A proline on the target, flanked by glutamines and glutamates, lay beneath both helices of a 64-residue minibinder. The target was a nucleotidyltransferase family protein from Gammaproteobacteria, or possibly one domain of it. All structures and outcomes here are a model's predictions, plausible but never measured.

Target sequence: MNKQKLKHLIQQVPELIETAEVCQEVGLPNFYIAGGAITQIIWNSIDRKPFLAQVKDFDVVYFDRSNLVTEDEFKNRIGSLLSHSVDVDVKNQALIHERYSKKFGCSIQAYERVEQGIESWLSAFAIGFTLDSEGNIQLFTPYGLDDAFNMLIKPNKKAMTETNYNKMTDGYKDRWQKVQVLPWS

Starting binder: MALEEHRESIESVLDLANAMFTKALTQPVSDGERAERLAHAQARFDRFLGWLREDYEGILAAAQ

Backbone model:
């Protein structure tokens, strides 16, 4: 039920579809459009707000060990082809273990698949979609959709500190008053 | 609620279509490349219209 609702919602937001199609056009390897923007669109729909209200950017994750085309180069190619005005960030999950250690002060194992990056996020934000070769929407929802549709944010103590959790979750209640942010402890 | 979301989707599709066609018409590209970009924009617009129709049909079915 929630997967069908999400697929329907994605089809109603043509900026998401254009972004995914452009990602295919530039040959972005093993990509998903994923994370906070998808969840925020769900929340906007629940609150009867415009779908992209307060949505600042789309996060696109992909996996390419070669890194022969850099994130910035892919981002520039994608941006040159998009007609909509939402910013798109592009993040190679093959590189995330170096960034994670630097940012959070704890180590993680190098990923082998793009999905592992999404699996490391909070359950409310571990949501992505891509397009298959025929242009059909394919969802990746490793923890289901209940937390996102119930407007519930839970900490992931294995992946972050209390300070980072509080920083990441700051301001969501102001923008979506029904959002419940569980305390760190 | 469903009709409000449908109206919003219509507005988003029209806004993006306007942006896609404007970009294709104003890019400094060859006539052949422009024709390809216009055809691509039209195909994308047609797909969005198909999804809008499916959305409306679903709203009507749910109103039964």
């Amino acid at each position: 039920m929630n997967k069908q609702k999400l697929k329907h919602l994605i089809q109603q937001v043509p900026e998401l579809i254009e972004t995914a199609e452009v990602c295919q056009e530039v040959g972005l390897p093993n990509f998903y459009i994923a994370g906070g923007a998808i969840t925020q669109i769900i929340w906007n729909s629940i609150d009867r707000k415009p779908f992209l209200a307060q949505v600042k950017d789309f996060d696109v994750v992909y996996f390419d060990r070669s890194n022969l085309v850099t994130e910035d180069e892919f981002k520039n190619r994608i941006g040159s082809l998009l007609s909509h005005s939402v910013d798109v960030d592009v993040k190679n999950q093959a590189l995330i273990h170096e960034r994670y250690s630097k940012k959070f002060g704890c180590s993680i194992q190098a990923y082998e698949r793009v999905e592992q990056g999404i699996e490391s996020w909070l359950s409310a934000f571990a949501i992505g979609f891509t397009l298959d070769s025929e242009g059909n929407i394919q969802l990746f929802t490793p923890y289901g959709l209940d937390d996102a549709f119930n407007m519930l944010i839970k900490p992931n103590k294995k992946a972050m500190t209390e300070t980072n959790y509080n920083k990441m979750t700051d301001g969501y209640k102001d923008r979506w008053q029904k959002v419940q942010v569980l305390p760190w402890s | 609620m469903a009709l409000e979301e449908h109206r919003e989707s219509i507005e988003s599709v029209l806004d993006l279509a306007n942006a896609m066609f404007t970009k294709a018409l104003t890019q400094p590209v060859s006539d052949g490349e422009r024709a390809e970009r216009l055809a691509h924009a039209q195909a994308r617009f047609d797909r969005f219209l198909g999804w809008l129709r499916e959305d409306y049909e679903g709203i009507l079915a749910a109103a039964q």

Each variant was built on the baseline, the best design up to that point, and compared with it.

The first variant put leucine in place of Glu5, which lay in the binder's first helix against target Phe51. The model suggested that affinity fell. No reliable pose emerged; this position may prefer a polar side chain despite its aromatic neighbor.

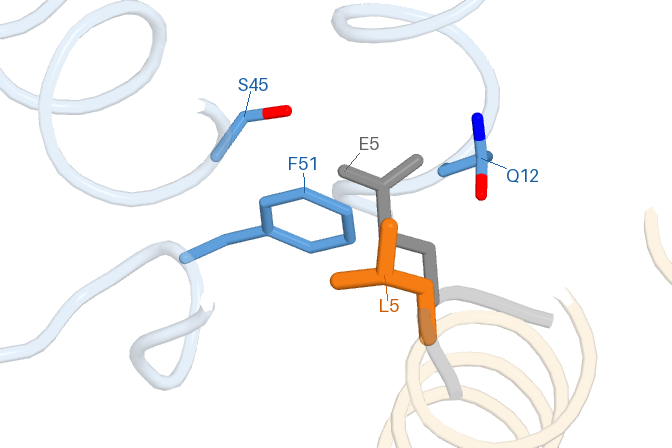
Leucine (orange) in place of Glu5 (gray), with target Gln12, Ser45 and Phe51 (blue). In every panel, a dashed line is a polar contact in that particular model; a bond that most other predictions lack is treated as absent in the text.

Leucine in place of Ser9 changed a first-helix residue that rested on target Gln12. Predicted affinity was lower than the baseline's. The binder could not be placed with confidence, perhaps because leucine was too bulky beside the glutamine.

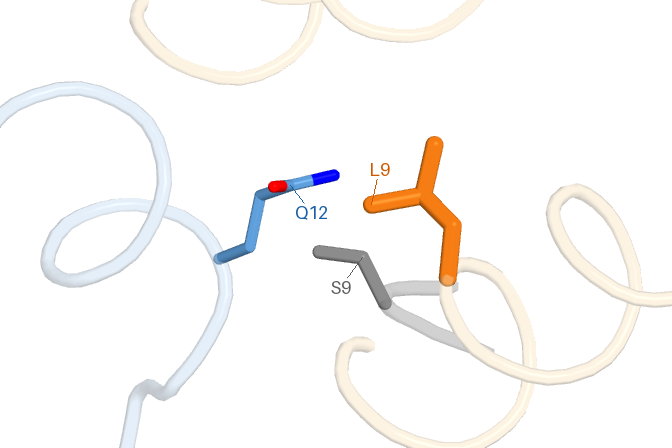
Leucine in place of Ser9, overlaid on the earlier pose, with target Gln12.

One variant combined arginine in place of Lys23 with proline in place of Arg47. Lys23 had hydrogen-bonded to the backbone of target Ser80 and Leu82, and Arg47 had formed a salt bridge with target Glu21. With both mutations, the modelled binder appeared to underperform the baseline. Its pose was uncertain. Proline could have disrupted the second helix, but neither mutation was tested alone.

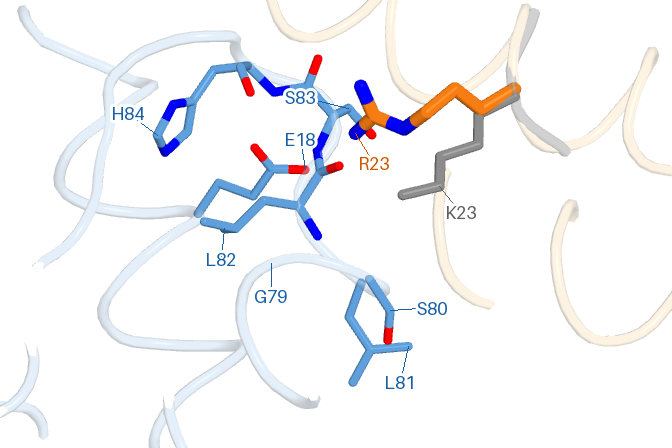
Arginine in place of Lys23, overlaid on the earlier pose, with target Ser80, Leu82 and Ser83.

Asparagine in place of Ser9 offered target Gln12 an amide instead of a hydroxyl. The model suggested weaker binding and found no dependable pose. Since polar asparagine and nonpolar leucine both fared worse, size seemed the likelier problem.

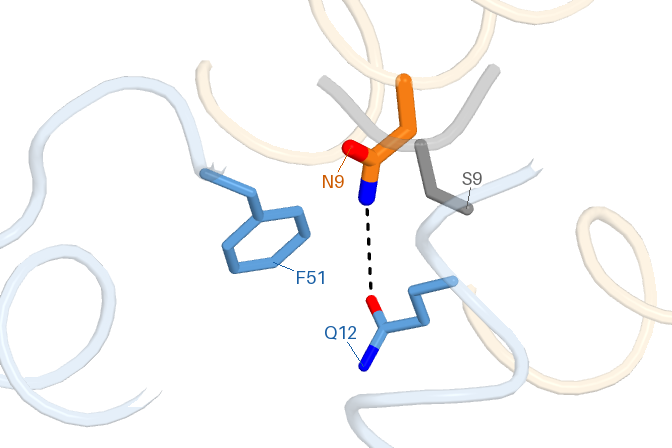
Asparagine in place of Ser9, with target Gln12 and Phe51.

Histidine in place of Leu16 altered the middle of the first helix, where leucine touched target Pro14, Glu18, Ser83 and His84. Computed affinity was higher, and this variant became the baseline. Histidine lay against target Pro14, Glu15, Glu18 and His84 and hydrogen-bonded to Glu18, so a polar ring probably suited this acidic patch better. Elsewhere, binder Arg37 gained contact with target Leu81, while binder Glu8 lost its bond to the backbone of target Phe51 and binder Ser12 eased off target Pro14.

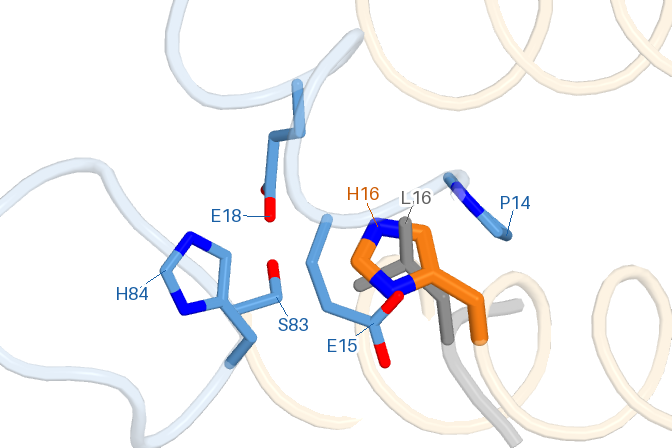
Histidine in place of Leu16, with target Pro14, Glu15, Glu18, Ser83 and His84.

In the second helix, glutamine in place of Arg47 came with serine in place of Trp51. Arg47 now only grazed target Glu21, Glu134 and Gly135, whereas Trp51 sat against target Gln11 and Ile17. With this pair, the binder was predicted to fall far short of the baseline. No convincing pose remained. Removing the large ring from Ile17 was a plausible cause, though the glutamine may have contributed.

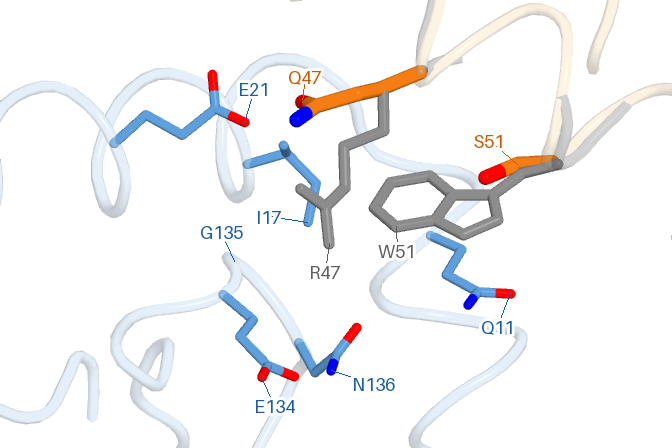
Serine in place of Trp51 and glutamine in place of Arg47, overlaid on the earlier pose, with target Gln11, Ile17, Glu21 and Gly135.

Phenylalanine in place of Met1 changed the binder's N-terminal residue, which touched target Arg48. The model suggested that this left affinity lower than before. The ring still met Arg48, while distant binder Arg37 lost contact with target Leu81. The local contacts did not explain the decline.

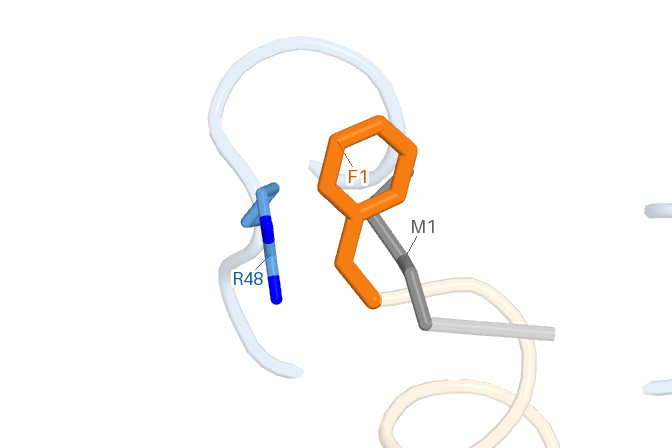
Phenylalanine in place of Met1, with target Arg48.

Glutamate in place of Lys23 was paired with glutamine in place of Arg47. The lysine had bonded to the backbone of target Ser80 and Leu82 and leaned on Leu82 and Ser83; the arginine made only glancing contacts. Predicted affinity was far below the baseline's, with no trustworthy pose. Glutamate cannot donate hydrogen bonds to backbone carbonyls, which may explain the loss, but the change at binder position 47 again could not be ruled out.

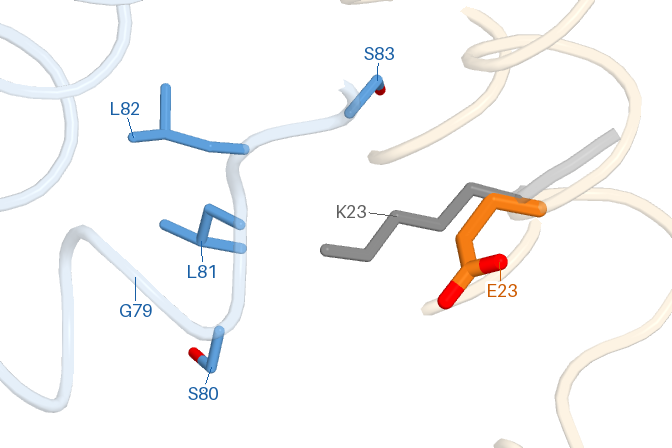
Glutamate in place of Lys23, overlaid on the earlier pose, with target Gly79 through Ser83.

Asparagine in place of Ser9 was then tried on the His16 baseline, where the serine hydrogen-bonded to target Gln12. With this mutation, the modelled binder appeared to trail the baseline by a wide margin. Its placement was again unresolved, consistent with little room at this position.

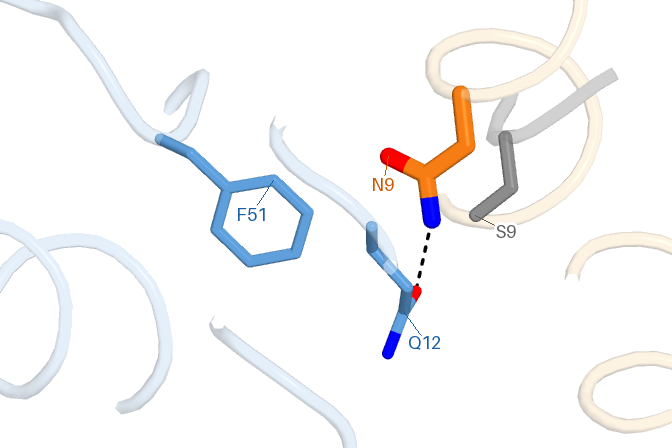
Asparagine in place of Ser9, with target Gln12 and Phe51.

Arginine in place of Ser12 lengthened a first-helix side chain that had only brushed target Gln12 and Pro14. The model suggested much higher affinity, and the mutation joined His16 in the baseline. Arginine hydrogen-bonded to both the backbone and side chain of target Gln12 and lay against Pro14 and Phe51. Its reach probably bridged a gap that serine had left open, outweighing the lost contact between binder Met1 and target Arg48.

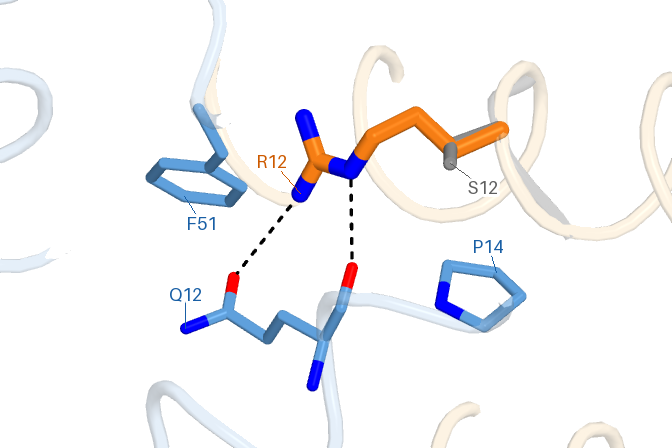
Arginine in place of Ser12, with target Gln12, Pro14 and Phe51.

Lysine in place of Arg12 kept the positive charge at the position that engaged target Gln12, Pro14 and Phe51. Computed affinity was lower than the baseline's. The binder adopted a different pose, with lysine hydrogen-bonded to target Asn30. Charge alone therefore seemed insufficient; arginine's flat guanidinium group, with its several donors, probably mattered.

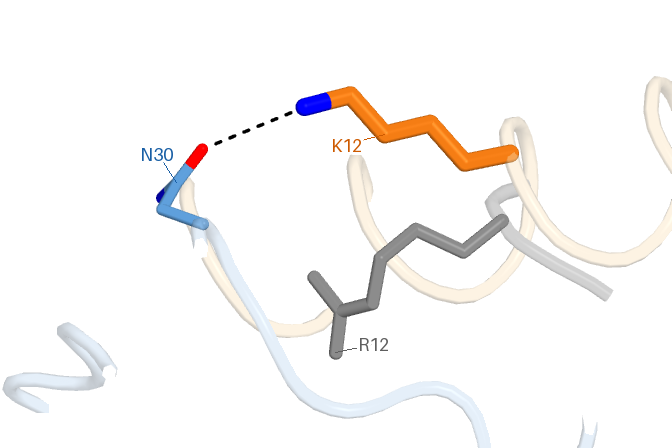
Lysine in place of Arg12, with the old binder overlaid on the new pose beside target Asn30.

Threonine in place of Ala2 came with lysine in place of Ala19. Ala2, in the N-terminal loop, had no lasting target contact, and Ala19, in the first helix, skimmed target Ser83. With both mutations, the binder was predicted to outbind the baseline, and both were carried forward. Thr2 still had no stable partner, Lys19 still only skimmed Ser83, and binder Ser9 lost its hydrogen bond to target Gln12. These contacts did not account for the gain, and neither mutation could be credited alone.

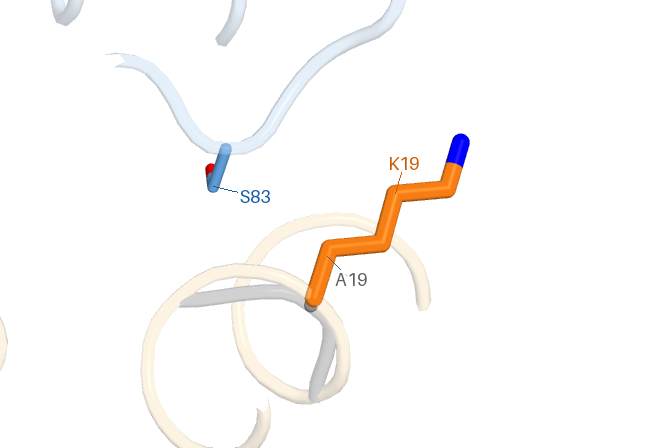
Lysine in place of Ala19, with target Ser83.

Asparagine in place of His16 was combined with threonine in place of Trp51. The histidine had bonded to target Glu18 and touched Pro14, Glu15 and His84, while the tryptophan covered target Gln11 and Ile17. The model suggested a steep drop in affinity and gave no reliable pose. Shrinking a ring-bearing side chain on each helix probably removed too much contact surface, though the two effects were not separated.

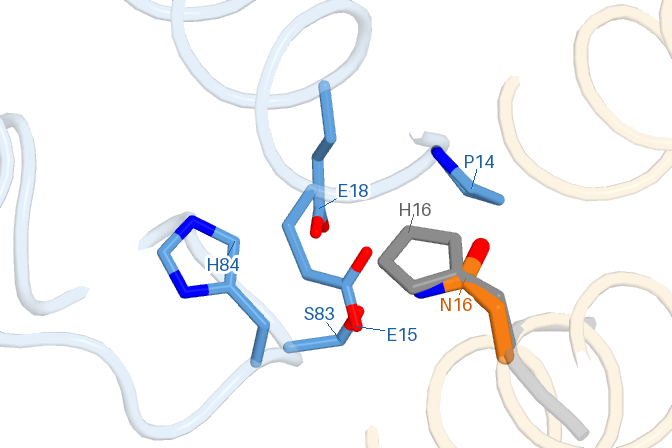
Asparagine in place of His16, with target Pro14, Glu15, Glu18, Ser83 and His84.

Histidine in place of Asp55 changed a second-helix residue that touched and hydrogen-bonded to target His8. Predicted affinity was far lower than the baseline's. The new ring still touched His8 but bonded to target Gln11 instead. Binder Met1 picked up contact with target Gln12, and binder Gln27 lost its bond to the backbone of target Ser80. A compact carboxylate was probably the better partner for His8.

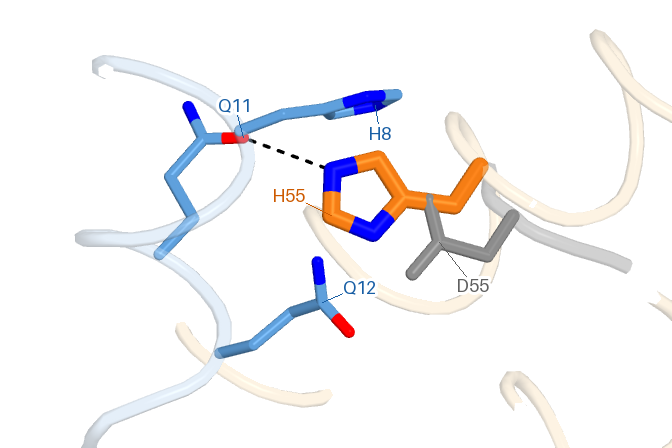
Histidine in place of Asp55, with target His8, Gln11 and Gln12.

Serine in place of Thr22 trimmed a first-helix residue with no persistent target contact. With this mutation, the modelled binder appeared to roughly match the baseline, which was retained. Serine likewise found no partner, probably explaining why so little changed.

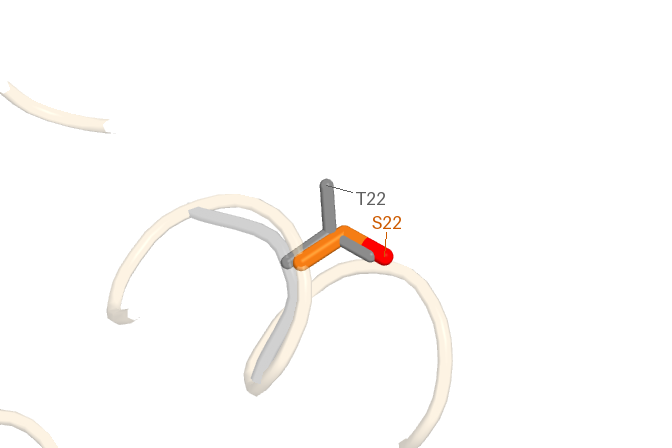
Serine in place of Thr22, with no target residue close enough to draw.

The best design overall carried threonine in place of Ala2, arginine in place of Ser12, histidine in place of Leu16 and lysine in place of Ala19. It ranked far above the start, and its interface was predicted with confidence.

Final binder: MTLEEHRESIERVLDHANKMFTKALTQPVSDGERAERLAHAQARFDRFLGWLREDYEGILAAAQ

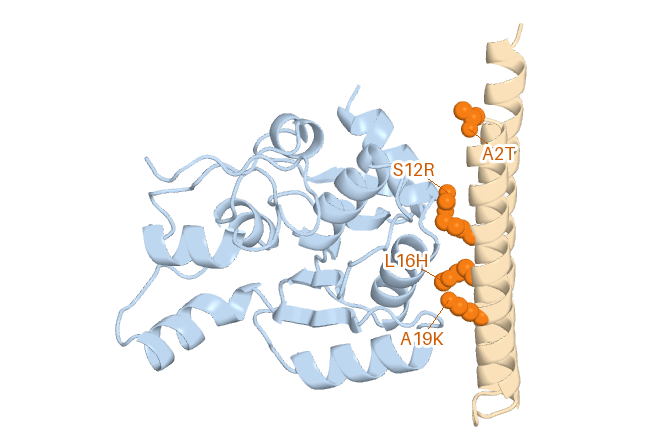
The final complex, with the target pale blue, the binder pale orange and the side chains that differ from the start as orange spheres.

On the binder's first helix, the predictions favored arginine at position 12, reaching target Gln12, Pro14 and Phe51, and histidine at 16, bonding to target Glu18. They also favored a small serine at 9 and glutamate over leucine at 5. Binder Lys23, donating to the backbone of target Ser80 and Leu82, looked worth keeping, although it was only changed in paired mutations. Binder Thr2 and Lys19 were favored together, for unclear reasons.

On the second helix, the predictions favored aspartate at 55 for target His8 and, again on paired evidence, tryptophan at 51 over target Gln11 and Ile17 and arginine at 47, which ended up bonded to the backbone of target Gly135. Contacts never tested by mutation included binder Phe48 on target Pro14 and Ile17, and salt bridges from binder Arg44 to target Glu18, Glu21 and Glu25. The model disfavored larger residues at binder position 9, phenylalanine at 1, lysine at 12, histidine at 55, and every pair of mutations that removed Lys23 or Trp51.